# An antibody Fv against a helical surface of an acyl carrier protein

The antibody covered a largely helical surface of an actinomycete acyl carrier protein. Valine, leucine, isoleucine and phenylalanine side chains made much of this surface hydrophobic, while an adjoining loop presented acidic residues. All structures and binding outcomes described here were computed, not measured.

Target sequence: MMSAQSTTRQGPPGPDPDDRTDAVTRAEAEARILGEVTELLREVIGEEYVVDMEITMATSFNQDLELESIEFVALADRLRGRYGEAVDFVGLLADMDVDQVINMRVGEVVHFIVDSLPTLAPAGSA

Starting Fv: VH: QVQLVQSGAEVKKPGASVKVSCKASGYTFLLWLINWMRQAPGQGLEWMGWILPVTGSTKYADKFQGRVTFTLDTSISTAYMELSRLRSDDTAVYYCARSGIFLYNLDYWGQGTLVTVSS VL: DVVMTQSPLSLPVTLGQPASISCRSSQSLLRTERNNRLHWYLQKPGQSPQLLIYKASTRASGVPDRFSGSGSGTDFTLKISRVEAEDVGVYYCMQDITTVLTFGQGTKLEIK

Predicted structure:
């Protein structure tokens, strides 16, 4: 029971705080997308390599997963297939400097997916 | 069937520039680095730098900083290396090779381009 | 820059005999527990280099199992269990522990 009551969970004051039809928060969207990205990662890498590893927003593709470049390309293809052309990982990488690419974390992909899909993005974020 | 095909041999005079092309096929060009190496006659391999096509970011070996420029034409999946102010000791076979963004193991190489610099 | 030192620089070998090439780096190439950033290449006469071994010990696709790599940290070895005529050429080690790549000087393998 954080004092989160001092901050709005849906961002700025909306016209109807009781509207449950669009009550997906950013955190809920990220958790769902993280789960879906993790599932696809396990398919690409092989379940045996990740069976005892918790994949989180902080997990690094390079340092933690030791992902090879061909596996990252395979992941990118699967994510585009799942989420459509709005999720263009060429666009994600194009906005990164070299250090960001080398040190990329799962959370950056999750954020990119959430920001790229109109149905998942909160009204004030896009 | 990843393939890297380079432009043909060049003969240049000292002080000129040379531009070598490397056309890629069989893979997602934007998501793999292109590295450039050279090999003087009877000598070992020397890394000159890389370019990441998706960002246009480059890294140049210190020895070549200021004389070498890597460019791209992504519409034809082609990388270019331009070396300026040529000297006779720039005579070498120049290679392109691809590598991944997380592992730079140079898995596919072009056939090489001989550049001869002589008066 | 990471300095890569190969030995020997010239390696005459009798056909069918084993061969061993050493590569030493000026700093550790171990990024994580089993991820050594050391790769081996063969340049056959008149050809482009080809990848043989990556991450110290993993054979590239199509490379015969008579080639093996070992070592960790700063000391690495490439072994050929039985040299064949097609193995003639110059062998290079290369590191990618940073974004600046460096090669060893090369080891020329010849049949004597």
């Amino acid at each position: 029971m954080m004092s989160a009551q001092s901050t709005t969970r849906q961002g700025p004051p909306g016209p109807d705080p009781d509207d449950r039809t669009d009550a997906v928060t950013r955190a809920e969207a990220e958790a769902r997308i993280l789960g879906e990205v993790t599932e696809l990662l396990r398919e690409v890498i092989g379940e045996e390599y990740v069976v005892d590893m918790e994949i989180t927003m902080a997990t690094s593709f390079n340092q933690d997963l030791e992902l090879e470049s061909i596996e990252f390309v395979a992941l990118a293809d699967r994510l585009r297939g799942r989420y459509g052309e709005a999720v263009d990982f060429v666009g994600l990488l194009a906005d990164m400097d070299v250090d960001q690419v080398i040190n990329m974390r799962v959370g950056e992909v999750v954020h990119f997916i959430v920001d790229s899909l109109p149905t998942l993005a909160p009204a004030g974020s896009a | 069937q990843v393939q890297l095909v380079q432009s043909g041999a060049e003969v240049k005079k000292p002080g000129a520039s040379v531009k070598v092309s490397c056309k890629a096929s069989g893979y997602t060009f934007l998501l793999w680095l292109i590295n450039w190496m050279r090999q003087a006659p009877g000598q070992g391999l020397e890394w000159m730098g890389w370019i990441l096509p998706v960002t246009g970011s480059t890294k140049y070996a210190d020895k070549f900083q200021g004389r070498v420029t890597f460019t791209l034409d992504t519409s034809i999946s082609t990388a270019y290396m331009e070396l300026s102010r040529l000297r006779s000791d720039d005579t070498a076979v120049y290679y392109c090779a691809r590598s991944g963004i997380f592992l730079y193991n140079l898995d596919y190489w072009g056939q090489g381009t001989l550049v001869t610099v002589s008066s | 820059d990471v300095v890569m030192t190969q030995s020997p620089l010239s390696l005459p070998v009798t056909l069918g005999q084993p061969a061993s090439i050493s590569c030493r780096s000026s700093q550790s190439l171990l990024r994580t527990e089993r991820n050594n950033r050391l790769h081996w290449y063969l340049q056959k006469p008149g050809q482009s280099p080809q990848l043989l071994i990556y991450k110290a010990s993993t054979r590239a696709s199509g490379v015969p199992d008579r080639f093996s790599g070992s070592g960790s940290g700063t000391d690495f070895t490439l072994k050929i269990s039985r040299v064949e005529a097609e193995d003639v050429g110059v062998y290079y080690c290369m590191q990618d522990i940073t974004t600046v790549l460096t090669f060893g000087q090369g080891t020329k393998l010849e049949i004597k």

Residues are numbered sequentially along each chain. Initially, the heavy-chain loops lay across the helices, reaching from target Phe61 and Phe72 to Val90 and Val98. The light chain met the acidic loop at target Glu66 and Glu68. Each step made one substitution in the parent sequence, the best design up to that point.

## Step 1: Heavy L31W

Predicted binding after heavy L31W was weaker. The leucine, in CDR-H1, had rested against target Val73. The tryptophan could not be placed reliably, so crowding by its larger ring was only a possible explanation. Leucine was retained.

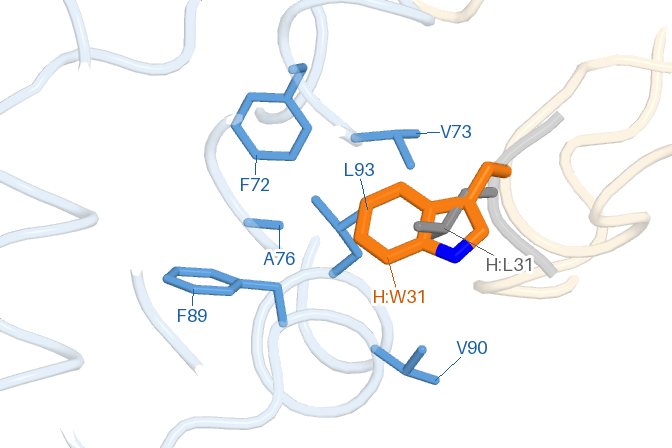
Heavy L31W near target Val73, Val90 and Leu93, with the old side chain gray, the new one orange and target residues blue. In every panel, a dashed line is a polar contact in that particular model; only those that persist from model to model count as bonds in the text.

## Step 2: Heavy V54Y

Judged against the parent sequence, heavy V54Y diminished predicted binding. This CDR-H2 valine had fitted against target Val90, Leu93 and Ala94. The position of the tyrosine was uncertain, but a compact aliphatic group may have suited that helical patch better than a long phenolic one. Valine stayed.

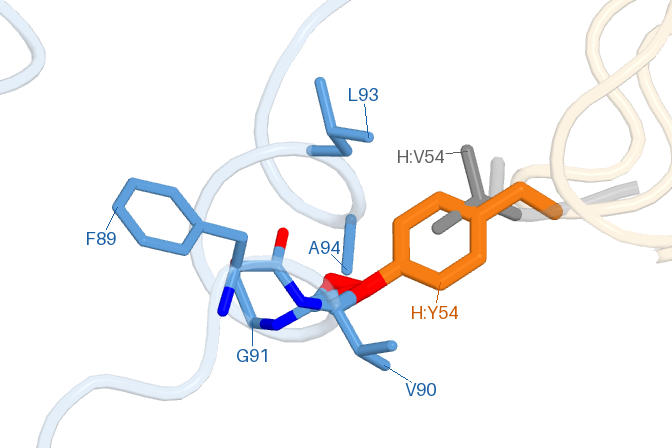
Heavy V54Y beside target Val90, Leu93 and Ala94.

## Step 3: Heavy S57E

In the heavy S57E variant, the modelled interaction was greatly strengthened. The CDR-H2 serine had only grazed target Val98. Glutamate lay against target Asp97 and Val98 and hydrogen bonded to the Val98 backbone, suggesting that its length brought an acceptor within reach of the main chain.

Elsewhere, heavy Thr55 gained contact with target Ala94 and heavy Phe102 with target Val101, while heavy Leu31 lost contact with target Val73. S57E entered the parent sequence.

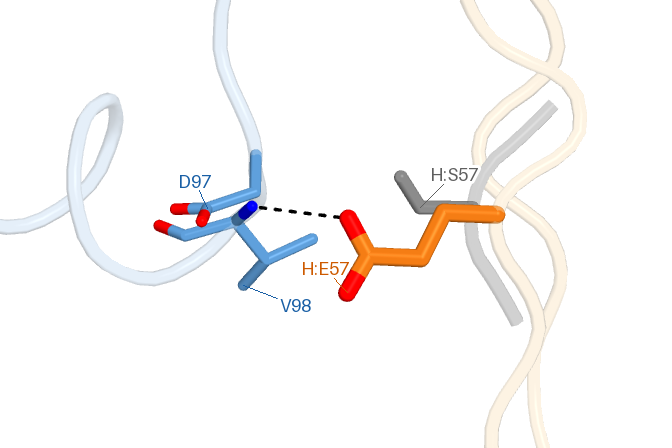
Heavy S57E beside target Asp97 and Val98.

## Step 4: Light R31F

Computed binding after light R31F was stronger. The CDR-L1 arginine had made only glancing contact with target Asn62 and Ile102, whereas phenylalanine settled against Asn62 and Gln63. The backbone of heavy Phe102 also gained a hydrogen bond to target Asn62. Amide side chains are polar but have flat faces, which probably offered the ring a packing surface. R31F was carried forward.

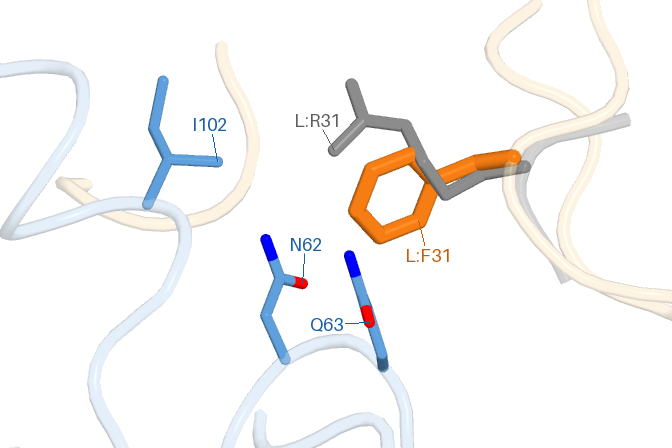
Light R31F near target Asn62, Gln63 and Ile102.

## Step 5: Heavy G100H

Relative to the parent sequence, heavy G100H sharply diminished predicted binding. This CDR-H3 glycine had scarcely touched target Ser69, and no dependable pose emerged for histidine, so contacts did not explain the loss. Glycine may have been needed for its small size or its backbone flexibility, and it was kept.

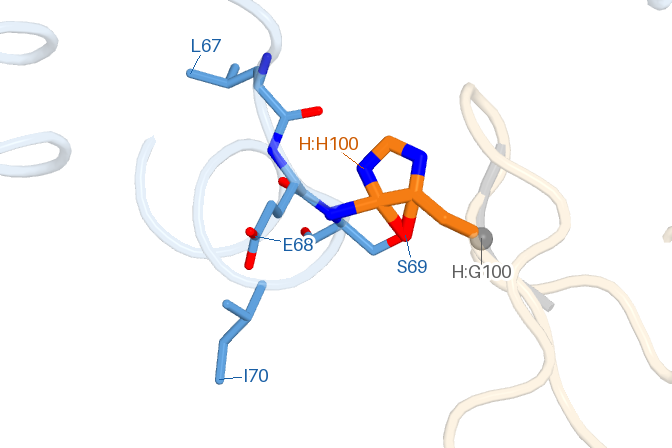
Heavy G100H near target Leu67, Glu68, Ser69 and Ile70.

## Step 6: Light F31T

In the light F31T variant, the predicted interaction was greatly weakened. Threonine made no lasting contact where the ring had covered target Asn62 and Gln63. Hydrogen bonds from the heavy Phe102 backbone to target Asn62 and from light Thr32 to target Glu66 also disappeared. The ring thus appeared to support neighboring interactions as well as its own. Phenylalanine remained.

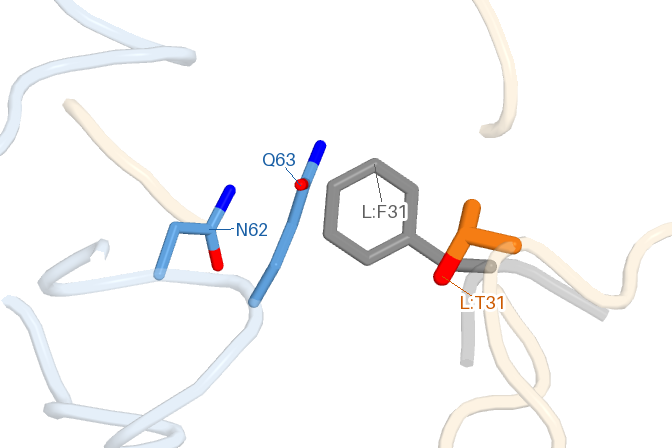
Light F31T beside target Asn62 and Gln63.

## Step 7: Heavy F102S

Modelled binding after heavy F102S was much weaker. This CDR-H3 phenylalanine had nestled among target Phe61, Asn62, Leu67, Phe72 and Val101, with its backbone hydrogen bonded to Asn62 and Ser69. Serine merely brushed target Asn62 and the stretch from Leu67 to Ser69. Those hydrogen bonds were lost, as was the bond from heavy Ile101 to target Ser69. Filling this largely hydrophobic pocket probably held the loop in place, and the substitution was discarded.

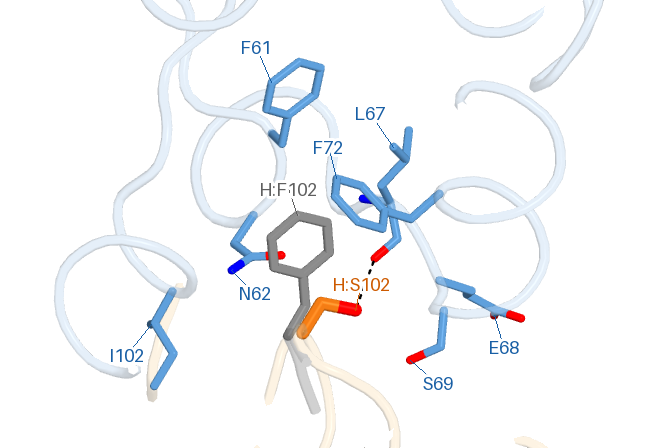
Heavy F102S among target Phe61, Asn62, Leu67, Ser69 and Phe72.

## Step 8: Heavy E57L

Compared with the parent sequence, heavy E57L conferred much poorer predicted binding. Leucine still lay against target Asp97 and Val98, but its hydrocarbon side chain could not hydrogen bond to the Val98 backbone. Together with the serine result, this implied that the position needed both reach and an acceptor. Glutamate was retained.

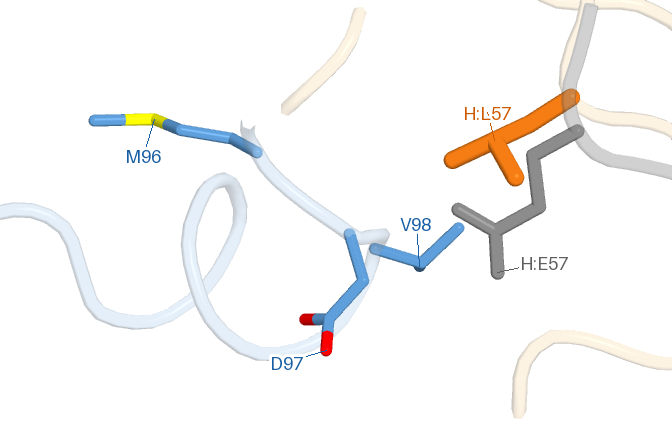
Heavy E57L beside target Met96, Asp97 and Val98.

## Step 9: Heavy I101A

In the heavy I101A variant, the computed interaction was greatly weakened. Alanine kept this CDR-H3 position in contact with target Val101 but lost the packing against Phe72 and the backbone hydrogen bond to Ser69. Heavy Phe102 also lost its bond to target Asn62, and a new contact between heavy Leu52 and target Val98 did not compensate. Isoleucine, whose bulk may have braced the loop, stayed.

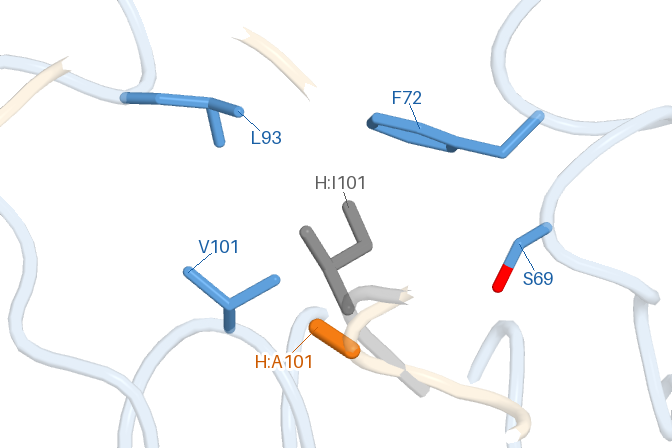
Heavy I101A near target Ser69, Phe72, Leu93 and Val101.

## Step 10: Heavy W50L

Predicted binding after heavy W50L was weaker. The CDR-H2 tryptophan had leaned on target Val98, whereas leucine made no consistent contact. Although hydrophobic, leucine was apparently too short to span the gap. Tryptophan was kept.

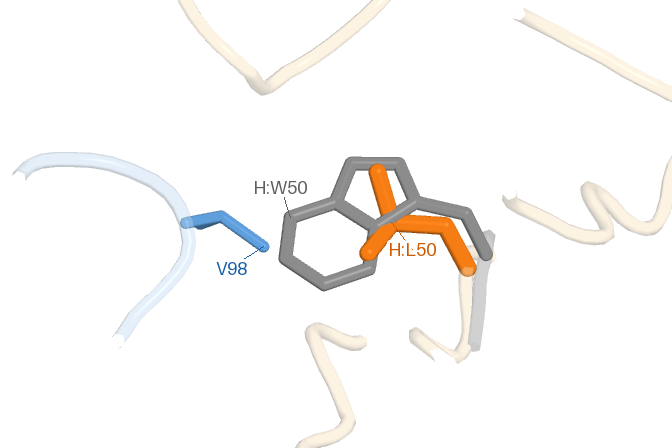
Heavy W50L near target Val98.

## Step 11: Heavy F102T

Judged against the parent sequence, heavy F102T greatly diminished modelled binding. Threonine packed against target Asn62 alone, without the hydrophobic contacts or backbone hydrogen bonds of phenylalanine, although light Thr32 gained packing against target Glu66. Like serine, threonine seemed too small and polar for the pocket. The parent sequence was unchanged.

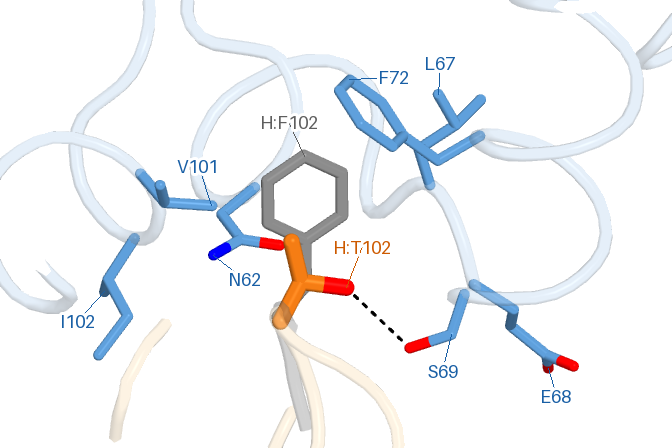
Heavy F102T among target Asn62, Leu67, Phe72 and Val101.

## Step 12: Heavy L103R

In the heavy L103R variant, the predicted interaction was weakened. The CDR-H3 leucine had only skimmed target Ser69, and arginine made similarly marginal contact with Asn62, Ser69 and Ile102. Heavy Leu52 gained contact with target Val98. These changes gave no clear explanation, though an unpaired charge near the interface may have been costly. Leucine remained.

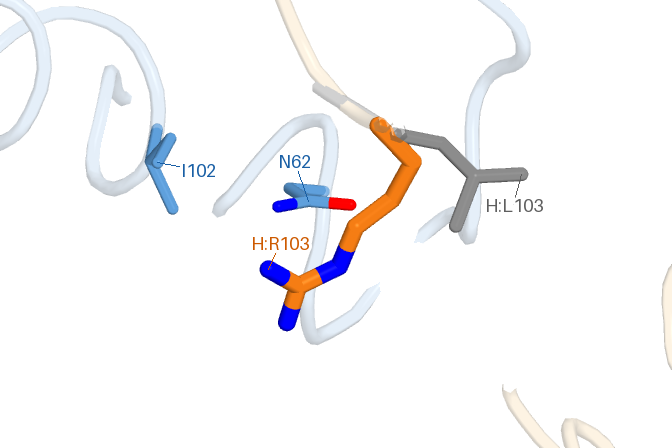
Heavy L103R near target Asn62 and Ile102.

## Step 13: Heavy Y104M

Computed binding after heavy Y104M was stronger. At this CDR-H3 position, tyrosine and methionine alike only grazed target Val98 and Ile102. However, heavy Leu52 gained packing against target Val98 and heavy Phe102 against target Ile102, while heavy Ile101 lost contact with target Phe72. The benefit was probably indirect, with the flexible methionine allowing its neighbors to settle. Y104M joined the parent sequence.

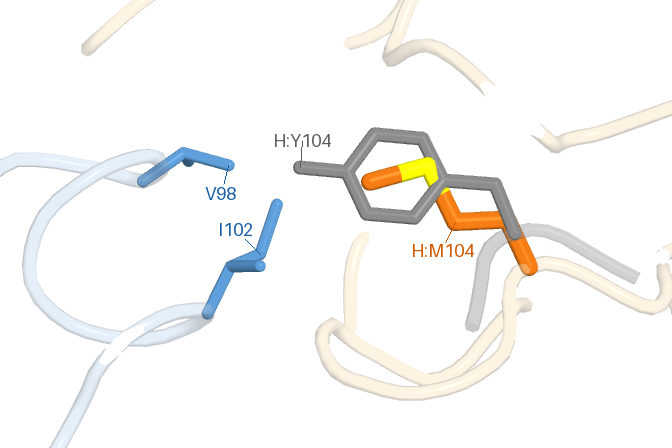
Heavy Y104M near target Val98 and Ile102.

## Step 14: Heavy L30W

Relative to the parent sequence, heavy L30W reduced predicted binding. Tryptophan preserved the contact of this CDR-H1 leucine with target Val90. However, heavy Leu31 lost the contact it had by then made with that valine, and heavy Val54 parted from target Ala94. The extra bulk may have displaced these neighbors, and leucine was retained.

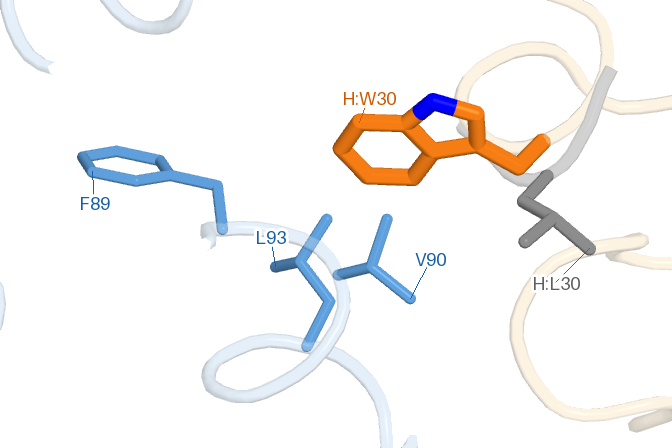
Heavy L30W beside target Phe89, Val90 and Leu93.

## The resulting design

The best design combined heavy S57E, light R31F and heavy Y104M. It had a confidently modelled interface and was predicted to bind far better than the starting Fv.

Final Fv: VH: QVQLVQSGAEVKKPGASVKVSCKASGYTFLLWLINWMRQAPGQGLEWMGWILPVTGETKYADKFQGRVTFTLDTSISTAYMELSRLRSDDTAVYYCARSGIFLMNLDYWGQGTLVTVSS VL: DVVMTQSPLSLPVTLGQPASISCRSSQSLLFTERNNRLHWYLQKPGQSPQLLIYKASTRASGVPDRFSGSGSGTDFTLKISRVEAEDVGVYYCMQDITTVLTFGQGTKLEIK

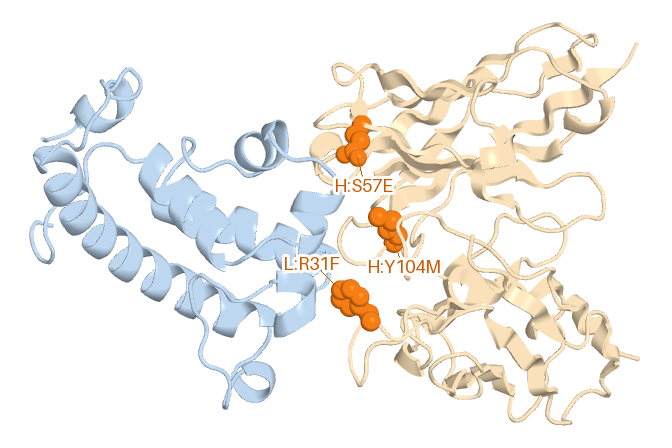
The final complex, with the target pale blue, the antibody pale orange and side chains that differ from the start as orange spheres.

## What this target wanted from a binder

The predictions favored a hydrophobic anchor in CDR-H3, with an aromatic ring at heavy position 102 among target Phe61, Leu67 and Phe72, and a bulky aliphatic residue at heavy 101. The backbone of this anchor hydrogen bonded to target Ser69. Around target Val98, they favored a large aromatic group at heavy 50 and a long hydrogen-bond acceptor at heavy 57, with flexible methionine preferred to tyrosine at heavy 104.

At the polar edge, a ring at light 31 suited target Asn62 and Gln63. Light Thr32 hydrogen bonded to target Glu66 and light Lys55 formed a salt bridge with target Glu68, although neither was varied.

The predictions disfavored shrinking the anchor residues or the rings at heavy 50 and light 31, and removing the acceptor at heavy 57. They also argued against histidine in place of heavy Gly100, arginine at heavy 103, and large aromatic groups at heavy 30, 31 and 54, where aliphatic side chains fared better against the helices.